Student: The target is an OmpA family protein from Comamonadaceae, possibly just one domain: MTVLSKRHFLTKSLAILGAGLVLAACQTPPAGHAGLSAAQVAALEQEGFHIVDDGMQLDLSGRLLFALDSSTTSPEIKTVVTKMTTVLLTVGVNRVRLDGHTDNVGNEAYNMQLSEKRAQSVAALMEETGFNPAAIQVRGLGPTRPIADNATEEGRAMNRRVSVIVSNVN

The starting minibinder is: SKEEFKEFFNNFDKKFFEFLFKVFREQHGEASLEDFARDLFEKVFDVDGLSEEEREEYFEEFFEEFLKKMNQ

Co-folded model of the target and the binder:
Amino acid sequence: MTVLSKRHFLTKSLAILGAGLVLAACQTPPAGHAGLSAAQVAALEQEGFHIVDDGMQLDLSGRLLFALDSSTTSPEIKTVVTKMTTVLLTVGVNRVRLDGHTDNVGNEAYNMQLSEKRAQSVAALMEETGFNPAAIQVRGLGPTRPIADNATEEGRAMNRRVSVIVSNVN
Amino acid sequence: SKEEFKEFFNNFDKKFFEFLFKVFREQHGEASLEDFARDLFEKVFDVDGLSEEEREEYFEEFFEEFLKKMNQ
């Protein structure tokens, strides 16, 4: 495979690095976002959340956490969700949306239901850890929102996920 | 229960709780480990249905396990 991103991409990479240094120098510390203070944003970023339009998002991979066709949770997901939820409680997050996702394999109606059940399982674990269930919104989105190429197994594994979107918007 | 508290603390390493304490202090100023442990206890375990005496009894058990974790 050639480095065909050659001159054009190299120029962009150098500009991005230069712009990145300038952006770091021009950027203030993270401002508040979606009702979260700058300190809350920084703590969440340290725990793997990233800024999205309506909050901050962490993707829980389904690759190692759920059986392919099952919403049953593993001990590993209990530990991961308990840890995540304890962070959210300490930071002071008051709103969570759980979006379940599948790859594009199989029946879409089944995948919509499966993805919702998976998100519900995560919600139940968050409730067990002490998160207010009235502050949790669950959606099963099935295969409708891919983040990677469904033509490859690696991409399908990335699409099998539960997205955790947090905010303090009232 | 004390068994639930032990399980909670055994699932995570000391550094995780040190991070949470740092986050807590950034929000609450100069807070003690006990202040943090009480906040954590009240948020992670359902204490809303407990009398003040019951809450203090369970917190003493929780804090004992917390100190064991932080002294590892």

Tutor: All structures and outcomes here are predictions from a model, and none has been checked by experiment.

Student: What does L20M do to the binder?

Tutor: It makes a far poorer predicted binder. L20, in the binder's second helix, rests against target V87 and T90, whereas the methionine variant has no reliable docking arrangement. Both side chains are hydrophobic, so leucine's compact, branched shape may be what matters.

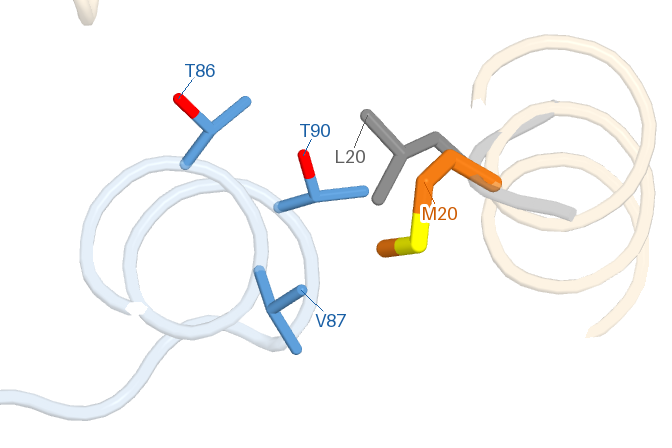
Binder L20M near target T86, V87 and T90, with the old side chain gray, the new orange and target residues blue. Only one of the repeated predictions is pictured each time, with dashes for its possible hydrogen bonds; the text goes by what most predictions agree on, which may be fewer bonds.

Student: What about L40I, in the binder's third helix?

Tutor: The modelled interface deteriorates sharply. L40 only grazes target T86 and T90, yet with isoleucine the binder cannot be placed with confidence. Branching closer to the backbone could disturb the helix or its packing.

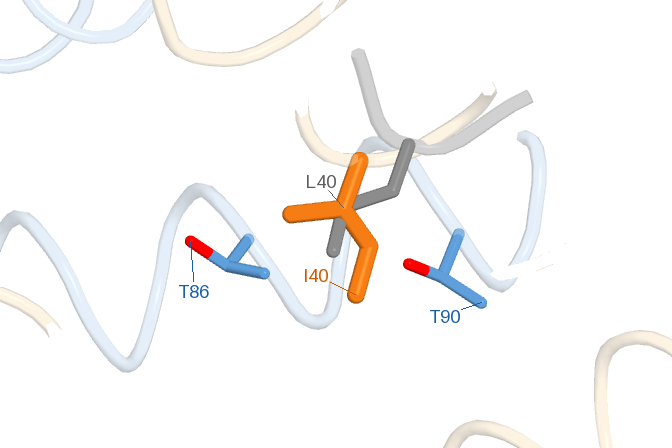
Binder L40I beside target T86 and T90.

Student: And N11D with Q27Y?

Tutor: That variant comes out far behind in the prediction, with its placement uncertain. Binder N11, in the first helix, brushes target T79, while Q27, in the second, lies against target V91 and hydrogen-bonds to its backbone. A bulky tyrosine might lose that bond, but the new charge at 11 could also contribute.

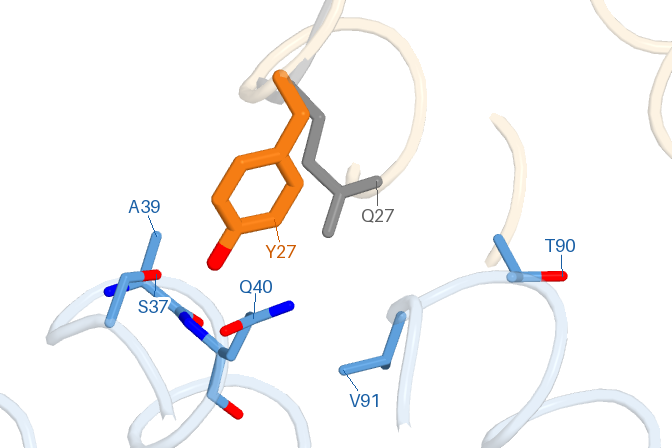
Binder Q27Y overlaid on the earlier pose, near target Q40, T90 and V91.

Student: How does L20Q fare?

Tutor: It is far inferior by the score. Leucine's contacts with target V87 and T90 give way to an unresolved pose. A polar amide probably suits their methyl groups badly, since burying it without hydrogen-bond partners is costly.

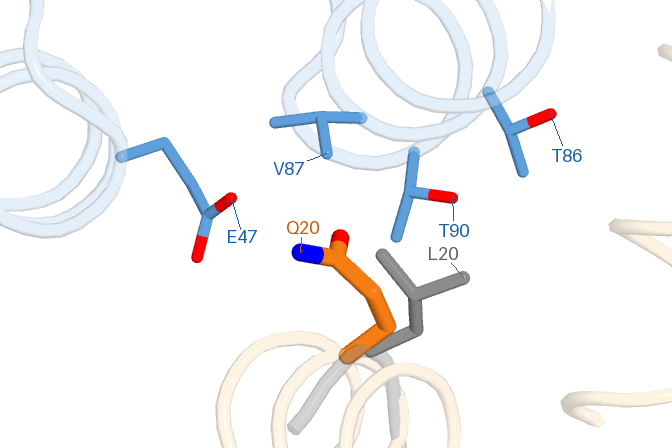
Binder L20Q overlaid on the earlier pose, near target V87 and T90.

Student: What happens with S1M and E26D?

Tutor: The modelled interface improves, so this becomes the running best. Neither the binder's first residue nor position 26, in its second helix, holds a steady target contact before or after. The contacts leave the gain unexplained, and neither mutation can be credited alone.

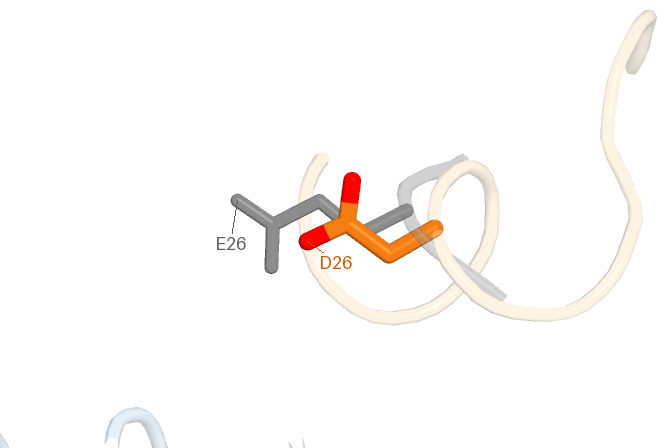
Binder E26D, with no target residue close enough to draw.

Student: With those carried forward, what does L40I do?

Tutor: It again gives a far poorer predicted binder. Leucine's light touch on target T86 and T90 is replaced by an uncertain placement, suggesting that binder position 40 matters more than its contacts imply.

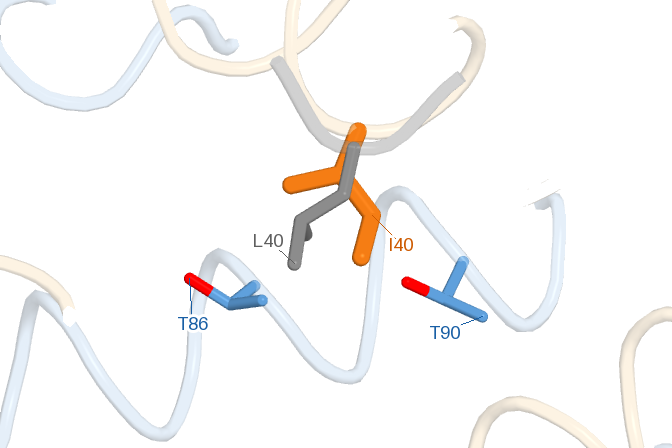
Binder L40I with target T86 and T90.

Student: How about F19L?

Tutor: By the score it is much inferior. Binder F19, in the second helix, lies across target A43, Q46 and E47, and the leucine variant finds no dependable pose. A broad ring can probably cover the alanine and the carbon stems of its polar neighbors better than leucine can.

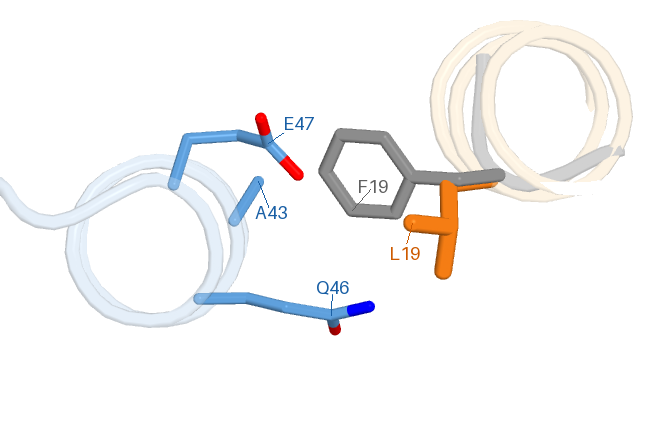
Binder F19L overlaid on the earlier pose, near target A43, Q46 and E47.

Student: And L20M on this running best?

Tutor: It falls far behind in the prediction, as before. Binder L20 still meets target V87 and T90, and methionine still leaves the docking in doubt.

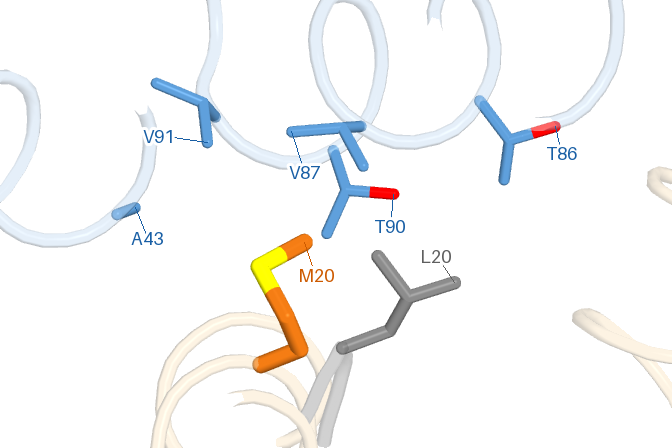
Binder L20M near target T86, V87, T90 and V91.

Student: What if L20M is combined with V23A?

Tutor: The modelled interface deteriorates greatly, and no trustworthy pose emerges. Binder V23 sits one turn beyond L20, against target T90 and V91. Alanine would shrink that hydrophobic surface, but L20M does such damage alone that the share of V23A is unclear.

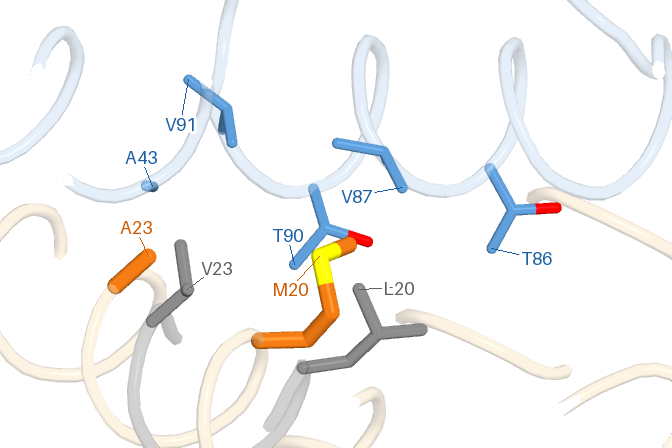
Binder L20M and V23A near target V87, T90 and V91.

Student: What about L20I with Q27E?

Tutor: The pair makes a much poorer predicted binder, with no clear docking position. In the running best, L20 contacts target V87 and T90, and Q27 hydrogen-bonds to the backbone of target T90 and V91. Isoleucine changes the shape, while glutamate lacks glutamine's side-chain hydrogen-bond donor. Either could be responsible.

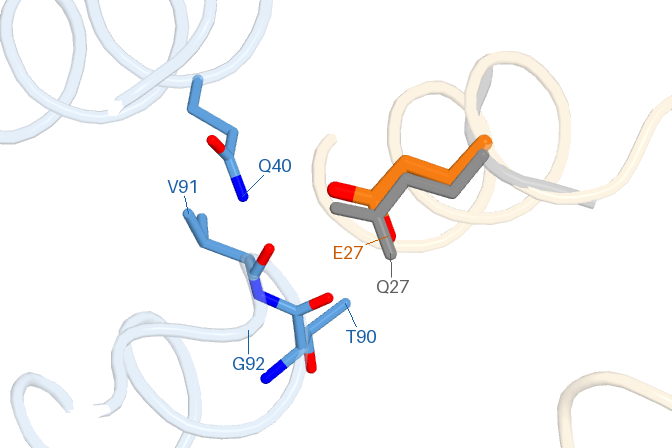
Binder Q27E overlaid on the earlier pose, near target T90, V91 and G92.

Student: And F19T with K43E?

Tutor: This variant is far inferior by the score, and its pose is unreliable. Threonine replaces the binder ring covering target A43, Q46 and E47. Binder K43, in the third helix, leans on target L89 and hydrogen-bonds to its backbone, where glutamate could not donate a bond. The two effects cannot be separated.

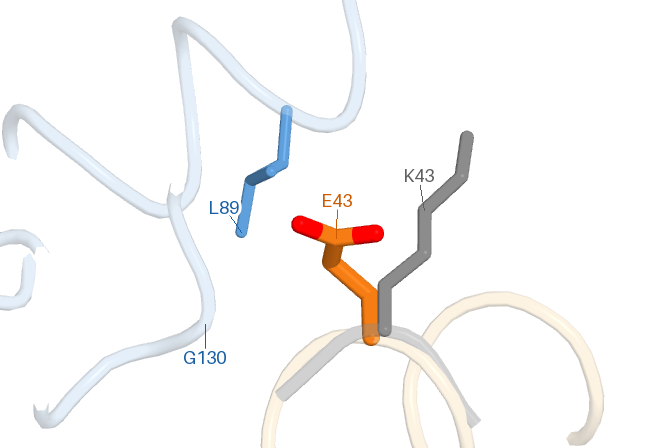
Binder K43E overlaid on the earlier pose, near target L89 and G130.

Student: What do F19G and L20A do together?

Tutor: They come out far behind in the prediction, leaving the binder without a settled placement. They remove most of the side-chain bulk that meets target A43, Q46, E47, V87 and T90, and glycine may also loosen the binder's helix.

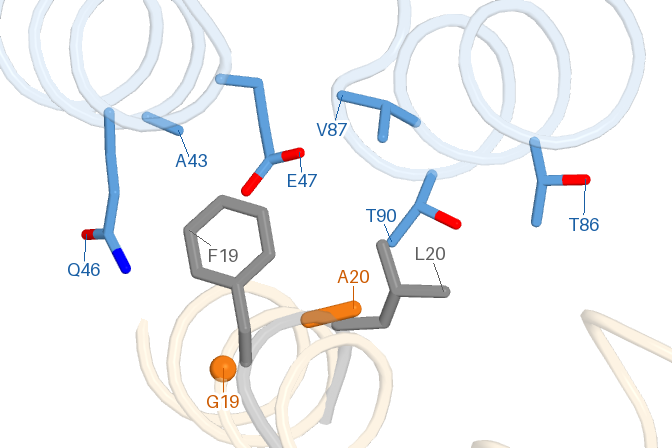
Binder F19G and L20A overlaid on the earlier pose, near target A43, Q46, E47, V87 and T90.

Student: How does K15E fare?

Tutor: It is a far better predicted binder and becomes the running best. Binder position 15, in the second helix, has no steady target contact as either lysine or glutamate. Reversing the charge might help the helix or longer-range electrostatics, but the contacts offer no explanation.

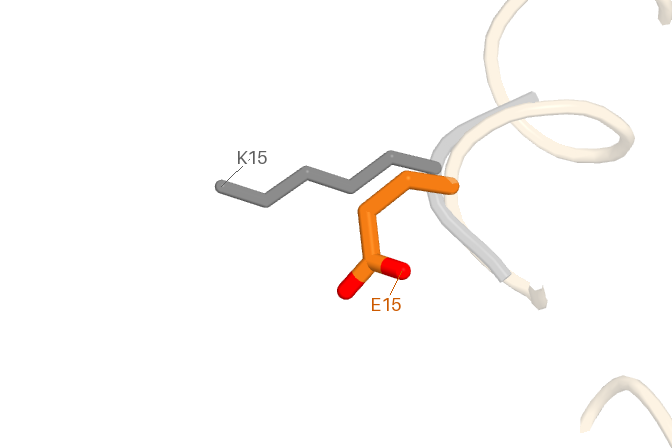
Binder K15E, with no target residue near enough to draw.

Student: With K15E kept, what about L20M and V23A?

Tutor: The modelled interface again deteriorates sharply. Binder L20 and V23 form a patch against target V87, T90 and V91, and altering both leaves the docking uncertain even with E15 present.

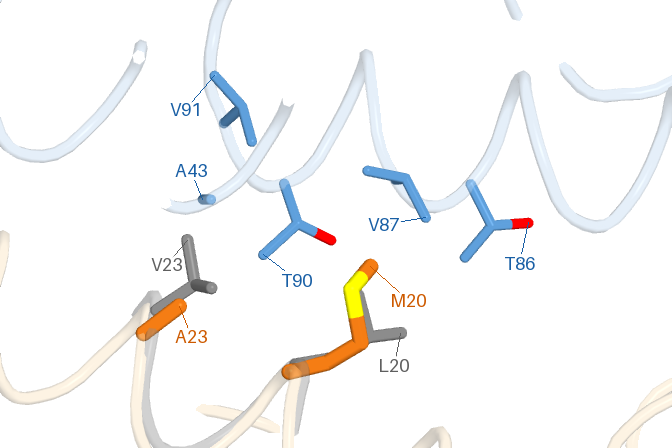
Binder L20M and V23A overlaid on the earlier pose, near target V87, T90 and V91.

Student: And L20M with K22E?

Tutor: That is much inferior by the score, with no credible pose. Binder K22, in the second helix, has no lasting target contact to lose. Given the earlier results, disrupting leucine's fit against target V87 and T90 is the likelier cause, though K22E is not isolated.

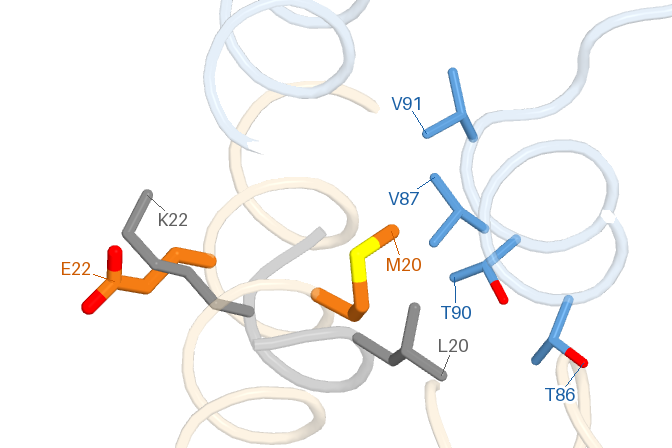
Binder L20M and K22E, with target T86, V87, T90 and V91.

Student: What does F19L do in this background?

Tutor: It comes out behind in the prediction, though less drastically than before. The binder docks differently, with L19 meeting target A42, A43 and Q46, where F19 meets A43, Q46 and E47. The smaller side chain seems unable to hold the original arrangement.

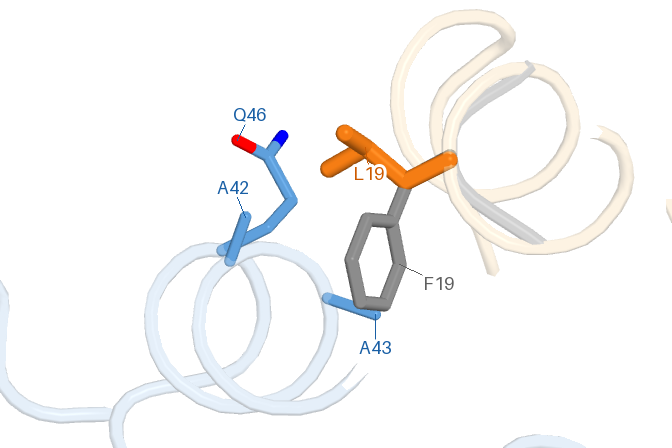
Binder F19L near target A42, A43 and Q46, with the old binder overlaid on the new pose.

Student: What about V23A with D26E?

Tutor: The result is a far poorer predicted binder. Where binder V23 rests on target T90 and V91, alanine only skims V91. The restored E26 reaches target A39, which D26 does not, and binder F19 and L20 pick up target V87 and T86, respectively. These additions apparently do not compensate, though the loss cannot be assigned to either mutation alone.

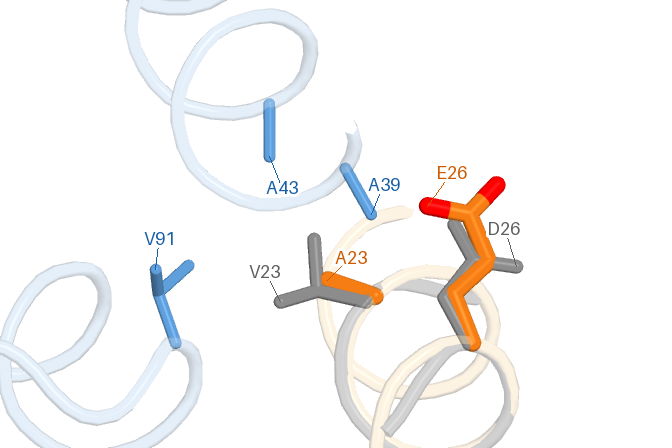
Binder V23A and D26E near target A39, A43 and V91, with the old binder overlaid on the new pose.

Student: Which design is best overall, and what does this target want?

Tutor: The best carries S1M, K15E and E26D, and comes out far ahead of the start, with a confidently predicted interface. Its sequence is: MKEEFKEFFNNFDKEFFEFLFKVFRDQHGEASLEDFARDLFEKVFDVDGLSEEEREEYFEEFFEEFLKKMNQ

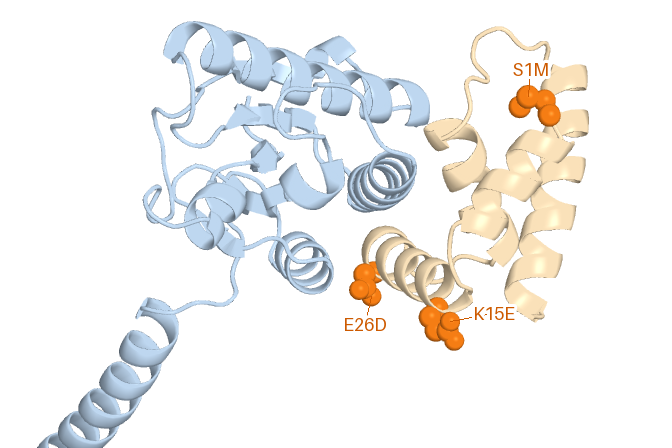
The whole final complex, with the target pale blue, the binder pale orange and the changed side chains as orange spheres.

Tutor: The predictions favor a hydrophobic binder face laid against the target's helices. Binder F8, F12 and F16 together cover target T79, T82, K83, T86 and V87, although no variant probes them. Position 19 prefers a broad aromatic ring over target A43, Q46 and E47, and position 20 prefers leucine against target V87 and T90. Binder L40 also fares better than isoleucine, despite its slight contact.

Binder V23 adds a compact hydrophobic contact with target T90 and V91, while Q27 and K43 supply hydrogen bonds to the backbone of target V91 and L89. These three look worth keeping, though they change only alongside other mutations.

The predictions argue against shrinking F19, replacing L20 with a flexible or polar side chain, and assuming that similar hydrophobic residues are interchangeable. They favor preserving the contact face and varying positions outside it, where the gains arise, most clearly with glutamate at binder position 15.